Antibody Fv designs against a RelE/StbE family toxin from Cruoricaptor ignavus

The starting design was an antibody Fv modelled against the RelE/StbE family addiction module toxin of Cruoricaptor ignavus. All structures and mutation effects described here came from computation, not experiment.

Target: MAEIEIFWSEIAINQRKDIVKYWNKRNGNSNYSNRLNRLINKKLNTVKLHPKIGTLIENFDARMLHIENFGLVYQLKTNQVRILAFWDQRQDPEKLLEC

Starting design: VH: QVQLVQSGAEVKKPGSSVKVSCKASGGNMIDYKISWVRQAPGQGLEWMGWIFALFGRTNYAQKFQGRVIITADESSNTAYMELNSLKSEDTAVYYCAKRATRPYDLPSNDLARGLDIWGQGTMVTVSS VL: DIVLTQTPLSLPVSLGDQASISCRSSQSLLQNKSNNRLHWYLQKPGQSPKLLIYKSSNRFSGVPDRFSGSGSGTDFTLKISRVEAEDLGVYFCSQKLSFGRYTFGAGTKLELK

Here is the predicted structure of the unmutated complex.
Amino acid sequence: MAEIEIFWSEIAINQRKDIVKYWNKRNGNSNYSNRLNRLINKKLNTVKLHPKIGTLIENFDARMLHIENFGLVYQLKTNQVRILAFWDQRQDPEKLLEC
Amino acid sequence: QVQLVQSGAEVKKPGSSVKVSCKASGGNMIDYKISWVRQAPGQGLEWMGWIFALFGRTNYAQKFQGRVIITADESSNTAYMELNSLKSEDTAVYYCAKRATRPYDLPSNDLARGLDIWGQGTMVTVSS
Amino acid sequence: DIVLTQTPLSLPVSLGDQASISCRSSQSLLQNKSNNRLHWYLQKPGQSPKLLIYKSSNRFSGVPDRFSGSGSGTDFTLKISRVEAEDLGVYFCSQKLSFGRYTFGAGTKLELK
């Protein structure tokens, strides 16, 4: 069994769900959102094996991985990876706090 | 369904402190940006500050800087607002409220949606 | 700080009337080309505020469609097409720019004539 546990914050869960809903509605099918979810799961398995692989975000105690046009923002804790956001990769992470 | 339930009314003397609690149910308090807003009798709403415990960050309105301490306790799923050096002007109802984060606003990726869930309020009376 | 000026401060109505409440901001609230950071709340007597409209014109979940918001930049309006008894109370506009601080209007009391 993997030692690292993945924990999704409520913000990140909602962002992921809303992205899936948006593309399903726009496309009239779930093809893209299903592929996106598979890519997310693949990246999470990579993070479990290599927790520090994401790019360090200055002044934020977090790291970022790119999945398509999205950024997966995560924080490394003892035996845990906490997903803080899943949103457009160009977004300023300080908007999580300041919006 | 998220709910915020606050501690009961308090009567305080000038110069003392008050600590108001805000307990979340139906969600994890640490996942929310929690603001504290007060309303003096017959007056409007005044923002005091926020905590976002997931990020270990707080922000205080300049008026309250140095007198207010906002904290959160993950184990009890509760946020707290402590106001020190109370004056009669601090007599108010104190609310906690969480930031709305849905729906995700594509394509802007904007999270700013106002305060969607409010506690019931806590009356704090400071007698001169 | 951004000042929000509401007019009128008191709005007497009869049930079934159309009502209109104005909020003017000392600075533009338009961000990201289309996002006006202006929100509306209703505080019924003895209750906490409740979110009605976010980002100028979007109804919050469960808000009846007789409520509509409009405006951009500095001038905003909340309209109620047919006032019902449950709509009575104090209406606040509020702003929160990204990287800014919350401010609130002084409120508009919607009350029976």
């Amino acid at each position: 069994m993997a030692e690292i546990e993945i924990f999704w914050s409520e913000i990140a869960i909602n962002q992921r769900k809303d992205i899936v809903k948006y593309w399903n509605k726009r496309n009239g099918n779930s093809n893209y959102s299903n592929r996106l979810n598979r890519l997310i799961n693949k990246k999470l398995n990579t993070v479990k094996l290599h927790p520090k692989i994401g790019t360090l975000i200055e002044n934020f105690d977090a790291r970022m991985l790119h999945i398509e046009n999205f950024g997966l923002v995560y924080q490394l804790k003892t035996n845990q990876v906490r997903i803080l956001a899943f949103w457009d990769q160009r977004q300023d992470p300080e908007k999580l706090l300041e919006c | 369904q998220v709910q915020l339930v606050q501690s009961g009314a308090e009567v305080k003397k000038p110069g003392s402190s008050v600590k108001v609690s805000c307990k979340a149910s139906g969600g994890n308090m640490i996942d929310y940006k929690i603001s504290w807003v007060r309303q003096a009798p017959g007056q409007g709403l005044e923002w005091m500050g926020w905590i976002f415990a997931l990020f270990g960050r707080t922000n205080y309105a300049q008026k309250f800087q140095g007198r207010v301490i906002i904290t959160a306790d993950e184990s009890s799923n509760t946020a707290y607002m402590e106001l020190n050096s109370l004056k009669s002007e601090d007599t108010a109802v104190y609310y906690c409220a969480k930031r709305a984060t849905r729906p995700y606003d594509l394509p802007s990726n904007d999270l700013a949606r106002g305060l969607d869930i409010w506690g019931q309020g806590t009356m704090v009376t400071v007698s001169s | 700080d951004i000042v929000l000026t509401q007019t009128p401060l008191s709005l007497p109505v009869s049930l079934g009337d159309q009502a209109s409440i104005s909020c003017r901001s000392s600075q533009s609230l338009l961000q990201n080309k289309s996002n006006n950071r202006l929100h509306w709340y209703l505080q019924k007597p003895g209750q906490s505020p409740k979110l009605l409209i976010y980002k100028s014109s979007n109804r919050f979940s469960g808000v009846p469609d007789r409520f509509s918001g409009s405006g951009s930049g500095t001038d905003f309006t909340l309209k109620i097409s047919r006032v019902e008894a449950e709509d009575l109370g104090v209406y606040f506009c509020s702003q929160k720019l990204s990287f800014g601080r919350y401010t609130f209007g002084a409120g508009t009391k919607l009350e029976l004539k």

Numbering runs sequentially along each chain rather than following an antibody scheme. Binder residues are marked VH or VL.

In CDR-H2, VH F52, L54 and F55 covered a hydrophobic patch formed by target I11, F60, L84, L96 and L97. CDR-H3 lay along the target helix carrying N14, D18 and Y22, while CDR-L3 met the C-terminal helix around target E98. Each design was built on, and compared with, the best one so far, called the reference.

Design 1. Computationally, the binder carrying VH F55L/T101Y and VL S98N bound far less favorably than the reference. VH F55 had packed against target F60, L84, L96 and L97, VH T101 against target I11, and VL S98 had only grazed the C-terminus. The variant could not be placed reliably. Leucine may have underfilled the patch, or tyrosine may have crowded it.

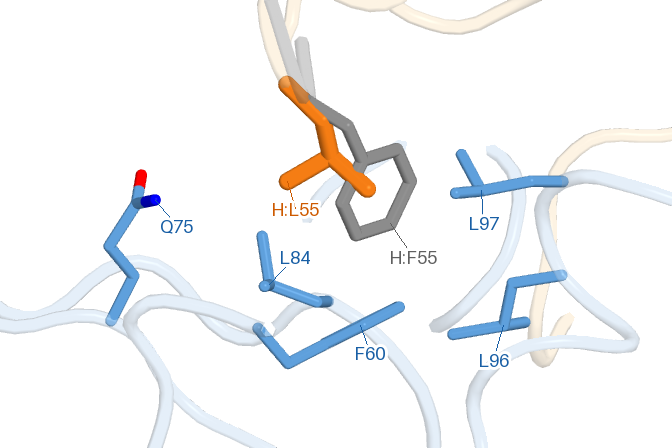
VH F55L beside target F60, L84, L96 and L97, with the old side chain gray, the new one orange and target residues blue. Each close-up shows one of several predicted models, with close polar atoms joined by dashes; a bond that most other predictions lack is treated as absent in the text.

Design 2. With VH D31E/F52L/L54V in the sequence, predicted affinity was much lower. VH D31 had rested on target S9, VH F52 on target I11 and L97, and VH L54 on target L84. No dependable pose emerged. Shrinking two neighboring hydrophobic side chains plausibly loosened the fit.

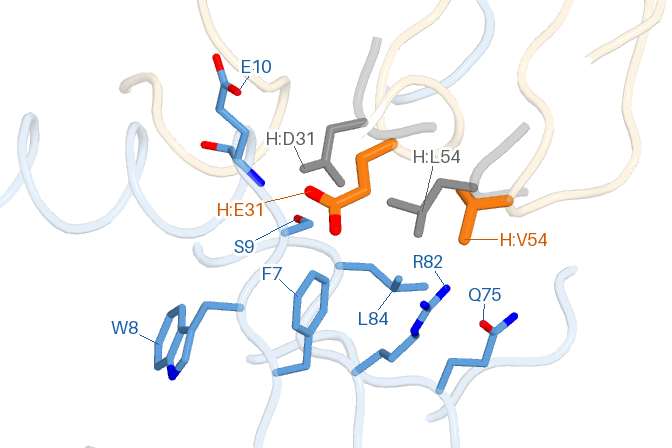
VH D31E/L54V near target S9, E10, R82 and L84.

Design 3. The VH N28S change sharply decreased predicted affinity for the target. This CDR-H1 asparagine had only brushed target F7, yet the serine variant had no well-defined binding mode. So slight a contact did not explain the loss.

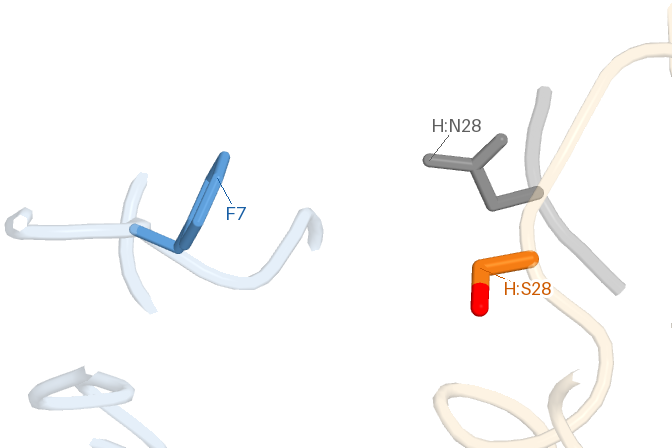
VH N28S beside target F7.

Design 4. For VH R57L/L111I with VL S98V, modelled binding deteriorated greatly. VH R57 had formed a salt bridge with target E94, hydrogen-bonded to the target N59 backbone and packed on target L97. VH L111 had contacted target L96, while VL S98 contributed little contact. The new pose was uncertain, but leucine can make neither of the arginine's polar interactions, a possible cause.

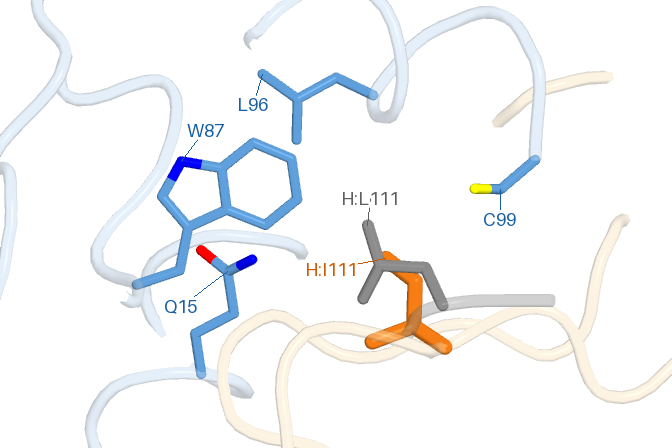
VH L111I near target Q15, W87, L96 and C99.

Design 5. The combination VH G27S/Y32R/R102K was predicted to weaken the interaction severely. VH Y32 had packed against and hydrogen-bonded to target E10, and VH R102 had lain on target N14 while pairing with target D18. VH G27 had no stable contact. Although arginine and lysine both complement acidic residues in charge, no trustworthy pose resulted, suggesting that shape also mattered.

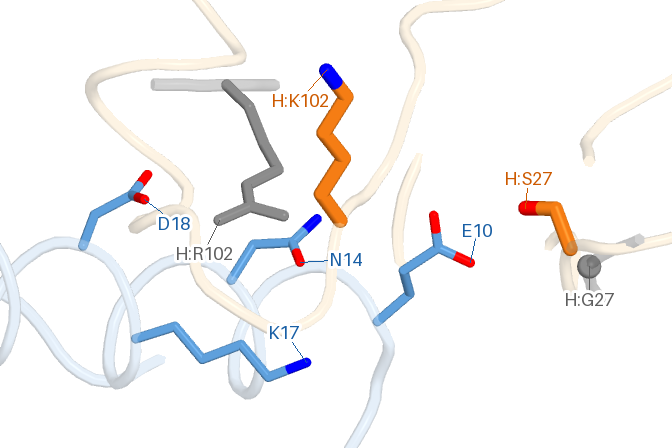
VH G27S/R102K near target E10, N14, K17 and D18.

Design 6. Modelling VH I30L/D31E/R102N suggested much poorer binding. VH I30 had been marginally in contact with target R82, and VH D31 had sat against target S9. Asparagine at VH 102 removed the charge that paired with target D18. That may have contributed, but the variant's placement was too uncertain to tell.

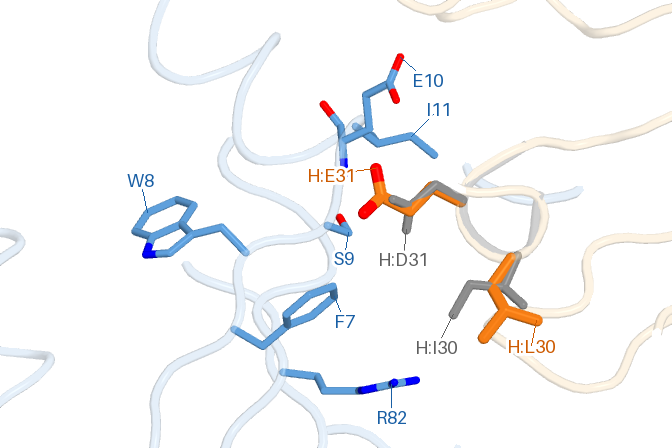
VH I30L/D31E near target F7, S9, E10 and R82.

Design 7. Computationally, the binder carrying VH S108G bound more favorably than the reference. The serine had made a backbone hydrogen bond with target Q91, whereas the glycine made no lasting contact. Elsewhere, VH K33 gained a salt bridge with target E98, VH L54 reached target S9 and VH R57 reached target F60. Packing of VH D31 on target S9 and VH K33 on target L97 was lost, as was the hydrogen bond from VH R99 to target L96. Glycine's flexibility may have let CDR-H3 relax and the Fv reseat. This design became the reference.

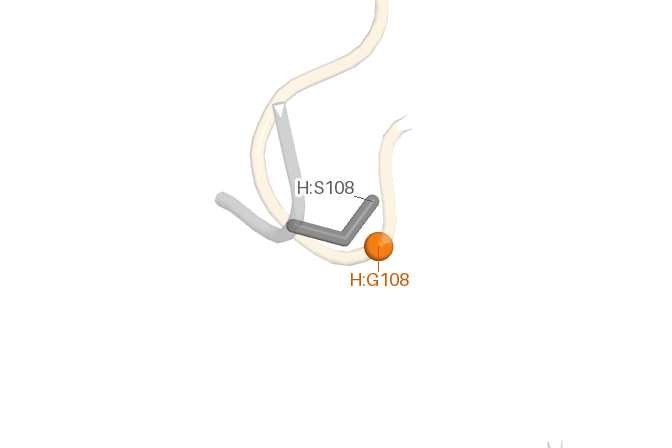
VH S108G, with no target residue close enough to be drawn.

Design 8. Once VH N28S/N109I and VL F99L were introduced, expected affinity was far lower. VL F99 had packed on target E94, K95 and E98, while VH N28 skimmed target F7 and VH N109 no longer had a steady partner. The model found no convincing pose. VH N28S was a reasonable suspect, having caused a similar drop alone in design 3.

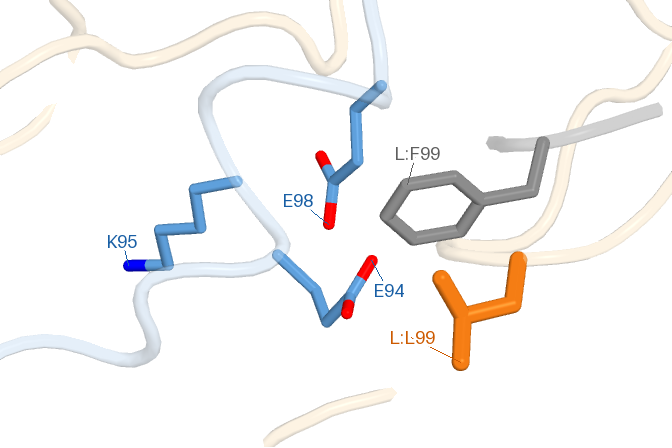
VL F99L beside target E94, K95 and E98.

Design 9. The VH D31E/F52S/L54I changes greatly decreased predicted affinity. VH D31 had by now settled against target E10, hydrogen-bonding to its backbone despite their like charges. VH F52 had covered target I11 and L97, and VH L54 target S9 and L84. The variant's position was unresolved. A small polar serine probably covered the patch poorly, though VH D31E had also featured in two earlier large losses.

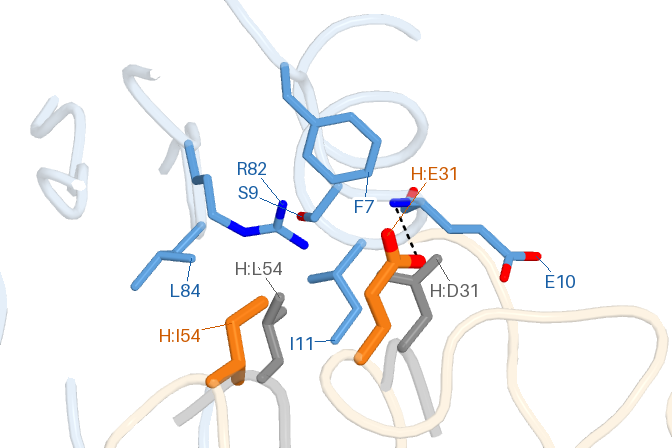
VH D31E/L54I near target S9, E10, I11 and L84.

Design 10. For VH N28H/D31N with VL F99R, modelled binding deteriorated relative to the reference. VH H28 packed more fully on target F7, and VH N31 kept the contacts with target E10 without the charge repulsion. VL R99 traded the phenylalanine's packing and backbone hydrogen bond for a salt bridge with target E98. Meanwhile VH K33 and VL K96 both lost their bridges to that glutamate, so the arginine may merely have displaced existing partners.

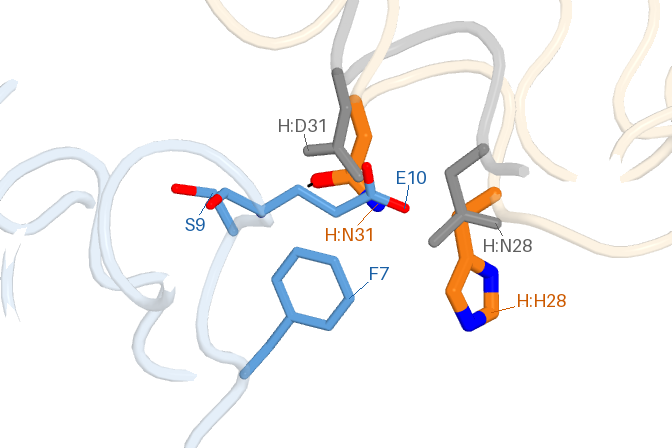
VH N28H/D31N near target F7, S9 and E10.

Design 11. The combination VH L106D/L111P and VL F99L was predicted to strengthen the interaction. VH L106 had lightly touched target I19 and Y22, and the aspartate had no consistent contact. Packing at VH 111 moved from target C99 to E98. VL L99 only grazed target E98, giving up the phenylalanine's broader contacts, and VH K33 lost its salt bridge. The contacts did not account for the gain, though proline may have stiffened CDR-H3 usefully. This design became the reference.

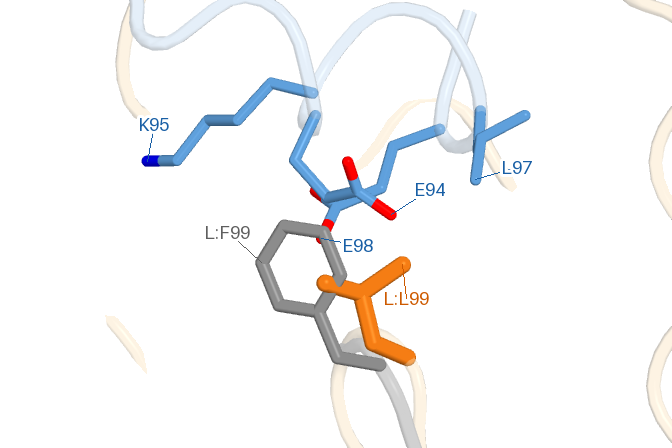
VL F99L near target E94, K95, L97 and E98.

Design 12. Modelling VH F52L/N109I with VL Q31D suggested far poorer binding, and left the pose in doubt. Of the three original residues, only VH F52 had held a steady contact, bridging target I11 and L97. Its replacement again coincided with a large loss, consistent with a need for the aromatic ring.

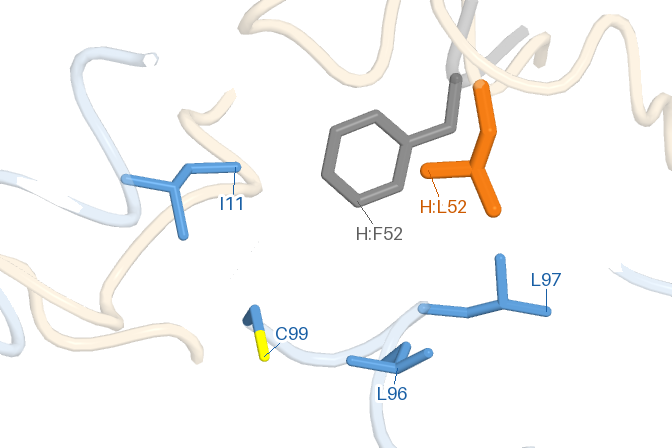
VH F52L beside target I11, L96, L97 and C99.

Design 13. Computationally, the binder carrying VH F55K/D105S/P111A bound much less favorably than the reference. VH D105 had been at the fringe of target D18, and VH P111 had packed on target E98. No credible pose was obtained. Lysine at VH 55 would put a charge where phenylalanine had met target F60, L84, L96 and L97, probably a costly exchange.

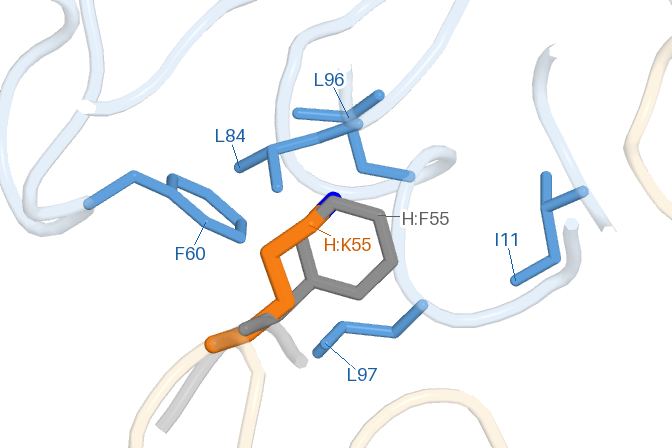
VH F55K near target I11, F60, L84, L96 and L97.

Design 14. With VH K33Q/T101R/N109I in the sequence, predicted affinity was higher. VH T101 had scarcely reached target E10, but the longer, positive arginine packed on target N14 and formed a salt bridge with target D18. VH Q33 preserved the lysine's hydrogen bond to the target L97 backbone, and VH 109 remained without a stable partner. VH L54 also gained packing on target I11, VL L99 on target E94, and VL R37 paired with target E98. The VH R101 contacts offered a plausible explanation, although that mutation was never tested alone. This design became the reference.

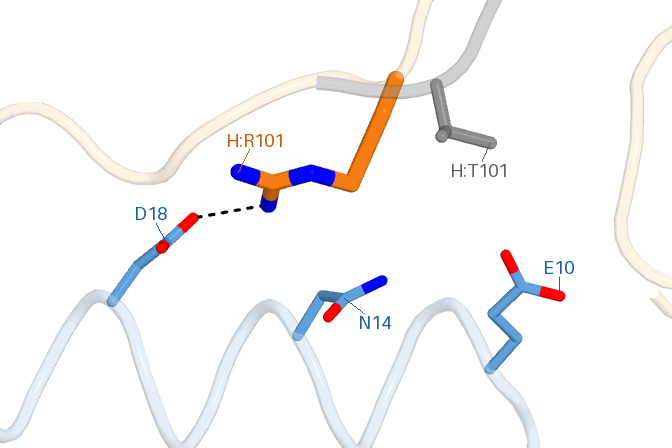
VH T101R near target E10, N14 and D18.

Design 15. The VH Q33L/R57K/P111Y changes markedly decreased predicted affinity, and the variant lacked a reliable pose. Leucine could not supply the side-chain hydrogen bond from VH Q33 to target L97. Lysine kept the charge of VH R57 but perhaps not its simultaneous hold on target N59, F60, E94 and L97. Tyrosine added bulk where VH P111 had just brushed target E98.

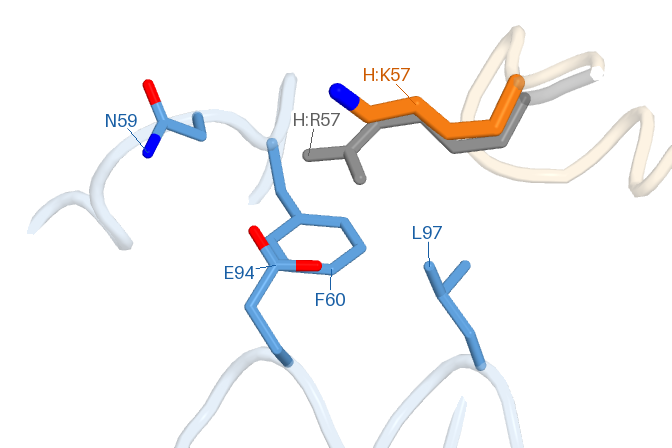
VH R57K beside target N59, F60, E94 and L97.

Design 14 was the best overall, carrying VH K33Q/T101R/L106D/S108G/N109I/L111P and VL F99L. It was predicted to bind far better than the starting design, with moderate confidence in the modelled interface.

Final design: VH: QVQLVQSGAEVKKPGSSVKVSCKASGGNMIDYQISWVRQAPGQGLEWMGWIFALFGRTNYAQKFQGRVIITADESSNTAYMELNSLKSEDTAVYYCAKRARRPYDDPGIDPARGLDIWGQGTMVTVSS VL: DIVLTQTPLSLPVSLGDQASISCRSSQSLLQNKSNNRLHWYLQKPGQSPKLLIYKSSNRFSGVPDRFSGSGSGTDFTLKISRVEAEDLGVYFCSQKLSLGRYTFGAGTKLELK

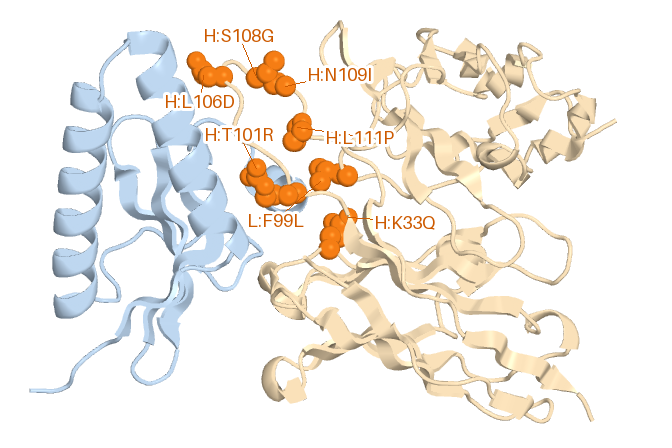
The final complex, with the target pale blue, the binder pale orange and side chains differing from the start as orange spheres.

The predictions favored phenylalanine at VH 52 and 55 and leucine at VH 54, covering target I11, F60, L84, L96 and L97. Around this core, they favored positive partners for the target's acids: VH R57 for E94, VH R101 for D18 and VL R37 for E98. The best model also retained VH Y32 on target E10, VH Y104 on target D18, I19 and Y22, VH E74 paired with target R82, and hydrogen bonds from VH Q33 and R99 to the target's C-terminal backbone.

Glycine at VH 108 was the only gain traced to a single mutation, and VH N28S the only such loss. On the weaker evidence of combined mutations, the predictions argued against VH D31E, an extra arginine at VL 99, replacing VH R57, and smaller or polar side chains at VH 52 and 55.